Variants of a minibinder against a pyridine nucleotide-disulphide oxidoreductase

Target, a pyridine nucleotide-disulphide oxidoreductase from Acidobacteriaceae: MSAFSSLLRTDVLVIGGGPAGLAAAIALRQRGVDVTVVEARPASIDKACGEGLMPEALTALERLGILLDARDGVPFRGIHFEDVKTRVEAVFPSRPGLGVRRLRLHERLRARAEEVGAHLLWETRCQLAGPQSALVNGEEIRFRVLVGADGQASQVRAWAGLDACRVDRVRYGFRRHYQIEPWTDRVEVHWAERGQLYITPVAEDCVCVAFVGREPMREDEPWQPHFPWVEERIGNAAECSVPRGALSATRVLREVERGSSVALLGDAAGSVDAVTGEGLAGCFQQAEALAAAVVSNDLEAYASTHRAISRLPHRMAALLLLMDRYPALQQRALQALAARPHLFEELLAVHVGERGLPRFALERGPQLCLGLLMASSY

Starting design, a 69-residue minibinder: MTLYEAYERGKQNLEGYEELIRFIMTYDEDELTDAMNELPEDKKIDLFELILYGPGGNIEALIEFIEKN

Predicted complex (target, then binder):
Amino acid sequence: MSAFSSLLRTDVLVIGGGPAGLAAAIALRQRGVDVTVVEARPASIDKACGEGLMPEALTALERLGILLDARDGVPFRGIHFEDVKTRVEAVFPSRPGLGVRRLRLHERLRARAEEVGAHLLWETRCQLAGPQSALVNGEEIRFRVLVGADGQASQVRAWAGLDACRVDRVRYGFRRHYQIEPWTDRVEVHWAERGQLYITPVAEDCVCVAFVGREPMREDEPWQPHFPWVEERIGNAAECSVPRGALSATRVLREVERGSSVALLGDAAGSVDAVTGEGLAGCFQQAEALAAAVVSNDLEAYASTHRAISRLPHRMAALLLLMDRYPALQQRALQALAARPHLFEELLAVHVGERGLPRFALERGPQLCLGLLMASSY
Amino acid sequence: MTLYEAYERGKQNLEGYEELIRFIMTYDEDELTDAMNELPEDKKIDLFELILYGPGGNIEALIEFIEKN
Repeated sequence: MSAFSSLLRTDVLVIGGGPAGLAAAIALRQRGVDVTVVEARPASIDKACGEGLMPEALTALERLGILLDARDGVPFRGIHFEDVKTRVEAVFPSRPGLGVRRLRLHERLRARAEEVGAHLLWETRCQLAGPQSALVNGEEIRFRVLVGADGQASQVRAWAGLDACRVDRVRYGFRRHYQIEPWTDRVEVHWAERGQLYITPVAEDCVCVAFVGREPMREDEPWQPHFPWVEERIGNAAECSVPRGALSATRVLREVERGSSVALLGDAAGSVDAVTGEGLAGCFQQAEALAAAVVSNDLEAYASTHRAISRLPHRMAALLLLMDRYPALQQRALQALAARPHLFEELLAVHVGERGLPRFALERGPQLCLGLLMASSY
Repeated sequence: MTLYEAYERGKQNLEGYEELIRFIMTYDEDELTDAMNELPEDKKIDLFELILYGPGGNIEALIEFIEKN
């Protein structure tokens, strides 16, 4: 029997079956809201990313009813920054993160969405007809709320007239996997003039390597010349995946909802540069806020909460992107953190939401500022 | 001159910004902490952001100062 012939109405229609759309469906179903997700691609979606789930992303997944563990990925205790001369490390204050292959994460989200009773329509296109109607396989479906979870090039955003941005910048990246036992229990971020190289343990015999920079990357641009100290580490390990490219966007929309009938979520609603590793944490938290706002019929409350969730990640990303743009600042920053290791630990606590940015600035701002000013460039 | 007075000059233009940075560099960490504790809490945050982002969002201000050293 066609599932579509029995569906003439749904309370929420979600366009996009990636992590954002599935998280929204789960959060809505946890609140008893009838939801249908429509995705044009097959039910197994991969996308280029660094594959490190930060602690707050894991906490948000647990609220969605998804408990990830060592069968899903590899724990990492903290963050390691390194450039040609300086190394600094910090551990997370409360719990580790988890390196998880994107396909595995998607599988877990999909299974949970099905378990809670969301209607998932894969390989299915949707044509928007009005604010509360759409054509799915040529048949009209009626809904109260439309959710655009259809990625960076969101058609829902364009259709709703929500394209206006305050900020719209991109960086470029490629992700690969190498068959090698991880040498680290951290996510490593290596800094060079060309960009950053991320190392994430994702299996007992696999690391994810993401190379991200300000200039366009073409045809598997080699990272090795820029990071010879990492090249020595990886050695002759075989690549074990097809490299995938992606844009790392900094995008801040003026509005993420319209008329309490349309809302945007995930990359459709804007994005923080991948340098923070916070994209998925934000989208899971936004999904919860969206579901609460749907129940209260007040998407303006969602828009307010979306701005609040995004504020800290954007501020942190802005500082890290200054380091990307200005090598002298990057070199001084690593030296300042290395000279006072507690600063990096406390800054990491701010980053994962366990310490307030205002309190950090009050208590540690002088040490950080003087450390930057007194350090030397290479 | 007080740290608050230096901050107010620093937000006006590049010359004032460089004066602010030089003034801050006359402190050790304890002295700067004490001086900042005399500021309203919102001004402490504003000072931190001014140092890093420059007057009027002129991010080049800090880099230009650093490169002169």

The site lay on helices and loops near the C-terminal end of the target sequence. Much of it was nonpolar, including Leu319, Leu322, Pro358, Leu362, Pro366, Cys369, Leu370, Leu373 and Met374, with polar groups supplied by Arg315, Arg325, Tyr326, Arg332, Arg340 and Gln367. The binder faced it with helices 2 to 5 and the loop before helix 5. Throughout, residues numbered above 300 are the target's, and those up to 69 are the binder's.

All complexes were computer models, and the binding outcomes drawn from them were predictions, not measurements. Each variant was compared with the parent, meaning the best design up to that point.

1. Y53I, in helix 4, was predicted to be harmless but no help. Tyr53 had rested against the target's Leu319 and Leu322, whereas the shorter isoleucine found no lasting partner, and binder Ile45 also lost touch with Pro358. The ring's contacts apparently contributed little in this parent. The swap was not kept.

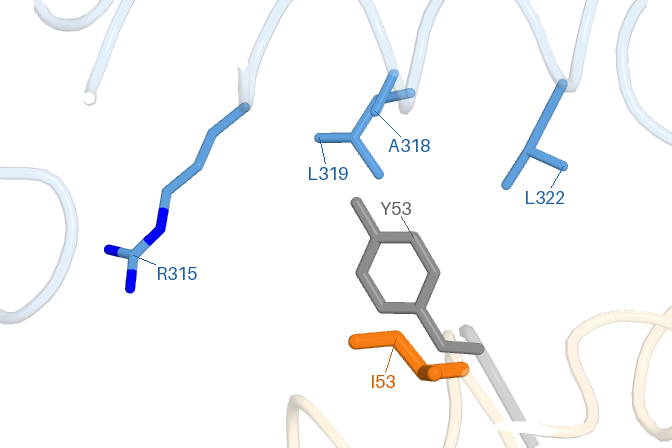
Y53I beside target Arg315, Ala318, Leu319 and Leu322, with the old side chain in gray, the new one in orange and the target's residues in blue. Only one of the repeated predictions is pictured each time, with dashes for its possible hydrogen bonds; only those that persist from model to model count as bonds in the text.

2. E60I, in helix 5, was predicted to leave binding about the same. Glu60 had lain against the target's Tyr326 and hydrogen-bonded to it, while isoleucine, whose side chain cannot make that bond, only grazed it. Binder Phe65 picked up Leu373, and Glu41, Ile45 and Phe48 let go of Leu362, Pro358 and Leu368, respectively. The hydrogen bond seemed dispensable, perhaps because water could serve the tyrosine equally well. The parent stood.

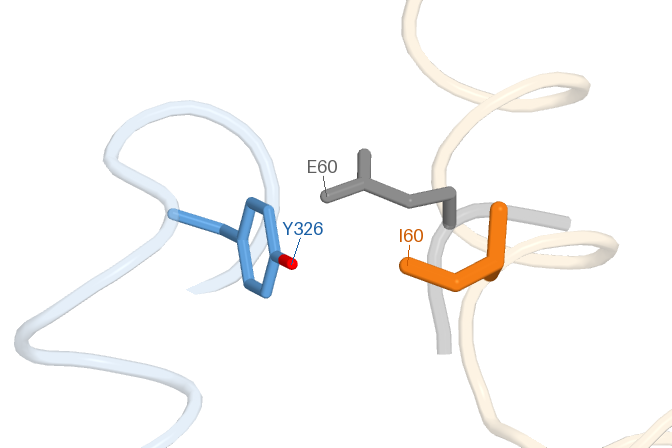
E60I next to target Tyr326.

3. E29K, in helix 3, was predicted to impair binding. Glu29 had formed a salt bridge with the target's Arg340 and leaned on Gln367 and Leu370. With lysine, the binder could not be placed reliably, so its new contacts were unknown. Reversing the charge probably turned attraction to the arginine into repulsion. Glu29 was retained.

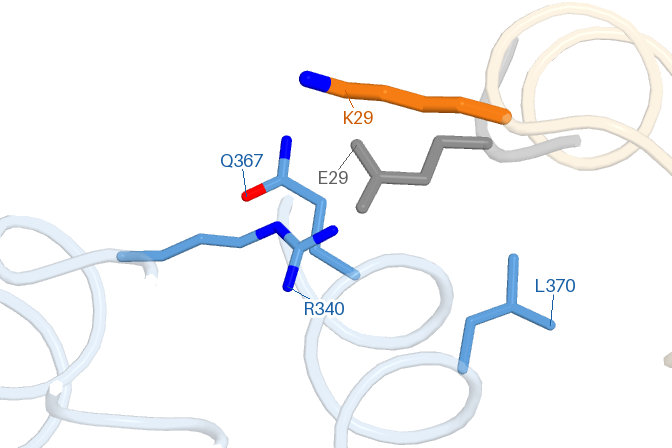
E29K laid onto the parent's pose, with target Arg340, Gln367 and Leu370.

4. The helix 5 swap E60L was predicted neither to stabilize nor to destabilize the complex. Leucine gave up the hydrogen bond to the target's Tyr326 and merely brushed that residue. A backbone hydrogen bond appeared between binder Ile66 and Arg332, while Ile45, Phe48 and Tyr53 parted from Pro358, Leu368 and Leu319, respectively. Together with E60I, this suggested that position 60 did not depend on its carboxylate, yet gained nothing from an aliphatic replacement. The parent was unchanged.

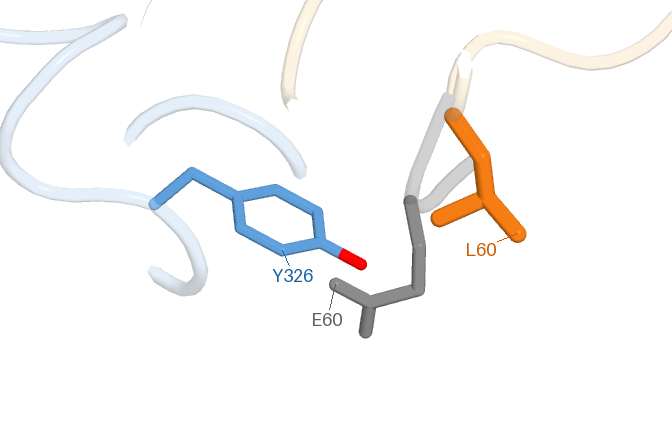
E60L next to target Tyr326.

5. M25K, in helix 2, was predicted to be harmful. Met25 had nestled against the target's Leu373 and Met374, a nonpolar patch well matched to a flexible, uncharged side chain. The variant gave no trustworthy bound arrangement. Lysine has similar reach, but its charged tip would likely have had to shed water with nothing on that patch to compensate. The swap was dropped.

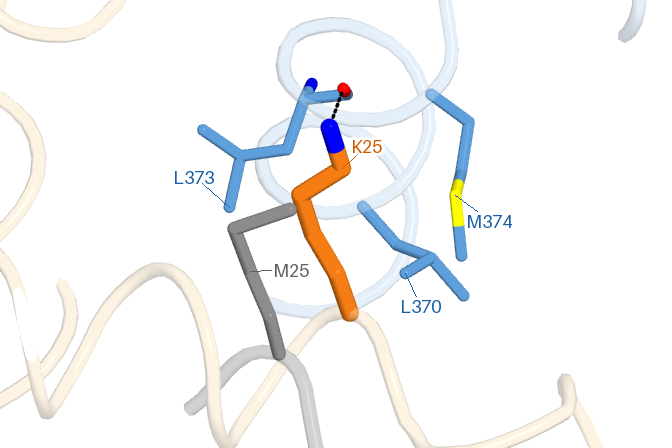
M25K with target Leu370, Leu373 and Met374.

6. I59E, in the loop before helix 5, was predicted to improve binding greatly. Ile59 had touched only the target's Leu322. Glutamate preserved that contact, reached Tyr326 and formed a salt bridge with Arg325. Elsewhere, binder Leu52 gained Leu322, while Glu41, Phe48 and Tyr53 lost Leu362, Leu368 and Leu319, respectively. The new charge pair was the likeliest source of the gain, since glutamate can lay its methylene groups along a leucine while offering its carboxylate to an arginine. This variant became the parent.

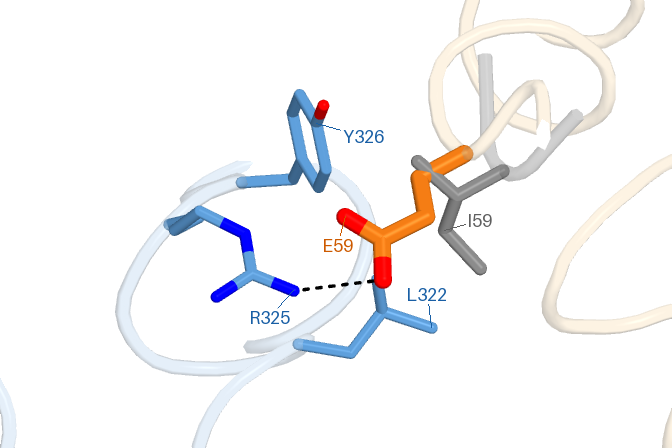
I59E with target Leu322, Arg325 and Tyr326.

7. E29D, a conservative swap in helix 3, was predicted to destabilize the complex severely. In the parent, Glu29 paired with the target's Arg340 and lay against Gln367; with aspartate, the binder's placement was uncertain. Aspartate keeps the charge but is one methylene shorter, so it may have fallen short of the arginine. Read alongside E29K, this implied that the position needed both negative charge and reach. Glu29 stayed.

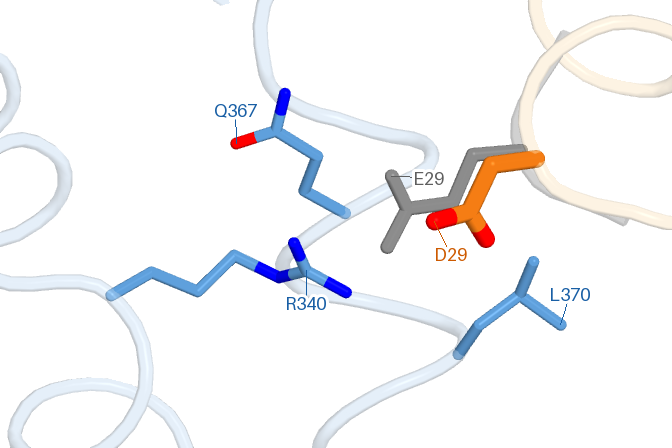
E29D laid onto the parent's pose, with target Arg340, Gln367 and Leu370.

8. K44W, in helix 4, was predicted to stabilize the complex substantially. Lys44 had met the target's Leu362 alone, whereas tryptophan spanned both Leu362 and Pro358, with no contacts changing elsewhere. Its broad indole ring probably covered this nonpolar surface more fully than a slender, charged lysine could, and aromatic faces often sit favorably against proline rings. The new parent carried K44W/I59E.

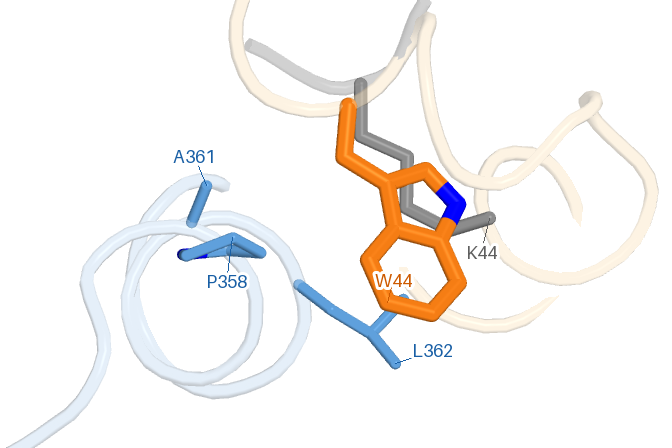
K44W with target Pro358, Ala361 and Leu362.

9. At the next position in helix 4, I45Y was predicted to be very harmful. Ile45 had contacted the target's Leu357 and Pro358 in this parent, and tyrosine held on to Leu357 only. That loss alone hardly explained so large an effect. Possibly the longer ring and its hydroxyl fitted poorly in a space suited to a compact aliphatic group. Ile45 was kept.

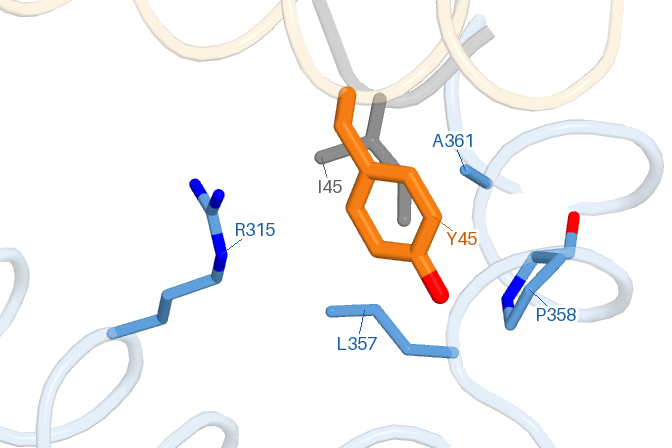
I45Y with target Arg315, Leu357, Pro358 and Ala361.

10. M36F, in helix 3, was predicted to impair binding. Phenylalanine touched the same target residues as methionine, Leu362 and Pro366, but contacts shifted elsewhere. Binder Phe48 traded Ala361 and Pro366 for Leu368, Leu52 lost Leu319, Glu29 gained Leu370 and Glu60 gained Tyr326. The rigid ring may have disturbed packing that the pliable methionine accommodated. The parent remained as it was.

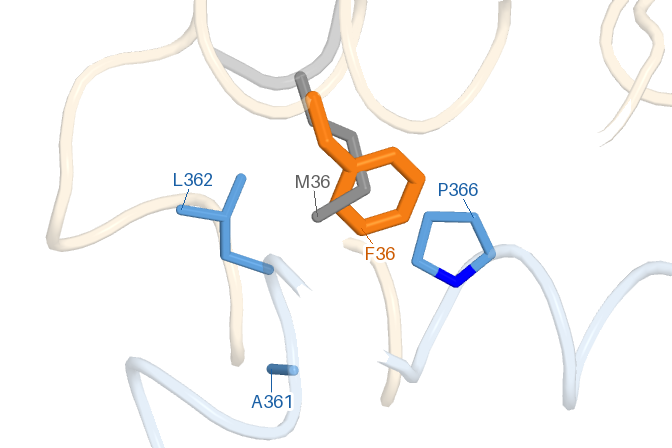
M36F with target Ala361, Leu362 and Pro366.

11. In helix 5, L62P was predicted to destabilize the complex strongly. Leu62 had made only glancing contact with the target's Leu329, Leu372 and Leu373, and proline made none that persisted. Binder Leu52 also came away from Leu319 and Leu322. Because proline lacks the amide hydrogen that a helix relies on, the damage probably arose from distortion of the binder itself. The swap was discarded.

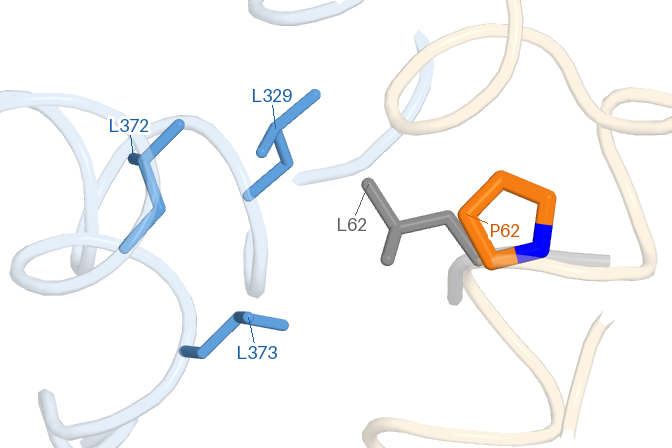
L62P with target Leu329, Leu372 and Leu373.

12. I51R, in helix 4, was predicted to impair binding sharply. Ile51 had sat against the target's Cys369, within a largely nonpolar stretch of helix. The arginine variant yielded no dependable model of the bound state. A long, charged side chain presumably found neither room nor an acidic partner there. Ile51 was retained.

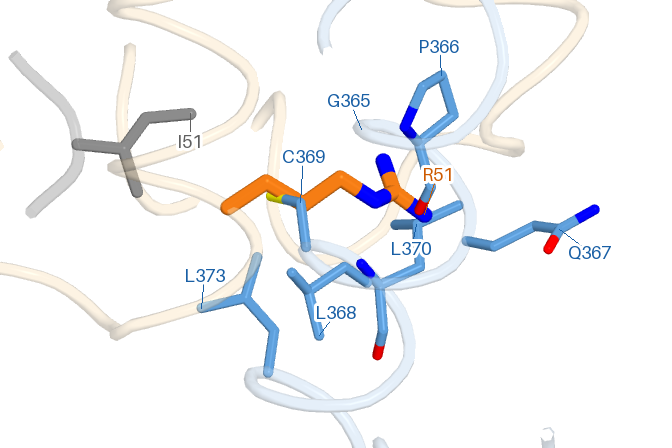
I51R laid onto the parent's pose, with target Gly365 through Leu370 and Leu373.

13. N37W, in helix 3, was predicted to be harmless, with no clear benefit. Tryptophan touched the target's Leu362 just as asparagine had, while neighboring Met36 on the binder lost Pro366. Unlike the tryptophan at position 44, this one reached no additional target residue, which may be why its bulk brought no advantage. It was not carried forward.

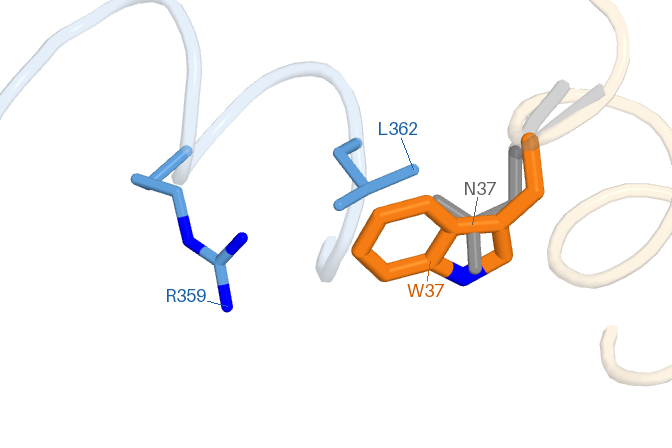
N37W with target Arg359 and Leu362.

The best design of the series was K44W/I59E, predicted to bind far better than the starting design, with a confidently modeled interface.

Final sequence: MTLYEAYERGKQNLEGYEELIRFIMTYDEDELTDAMNELPEDKWIDLFELILYGPGGNEEALIEFIEKN

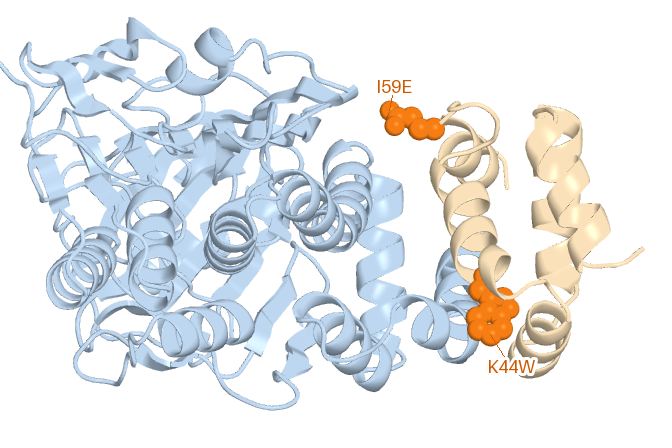
The whole final complex, with the target in pale blue, the binder in pale orange and the K44W/I59E side chains as orange spheres.

Overall, the predictions favored a binder that covered the target's nonpolar helical surface and met nearby arginines with glutamates. Glu59 paired with Arg325 and Glu29 with Arg340, where neither lysine nor the shorter aspartate could substitute. Glu49 also paired with Arg315 in the final model, though no variant tested it.

On the nonpolar surface, the predictions favored a broad aromatic ring at binder position 44, over Pro358 and Leu362, and compact aliphatic side chains at 45 and 51, against Leu357, Pro358 and Cys369. Flexible methionines suited position 25, against Leu373 and Met374, and position 36, against Leu362 and Pro366. Binder Ile21, Leu32, Phe48, Leu52, Ile63 and Ile66 also lined the interface but were never varied, while positions 37, 53 and 60 tolerated the swaps tried without gaining from them. The changes to avoid, by these predictions, were positive charge at 25, 29 or 51, a shortened acid at 29, aromatic bulk at 36 or 45, and a helix-breaking proline at 62.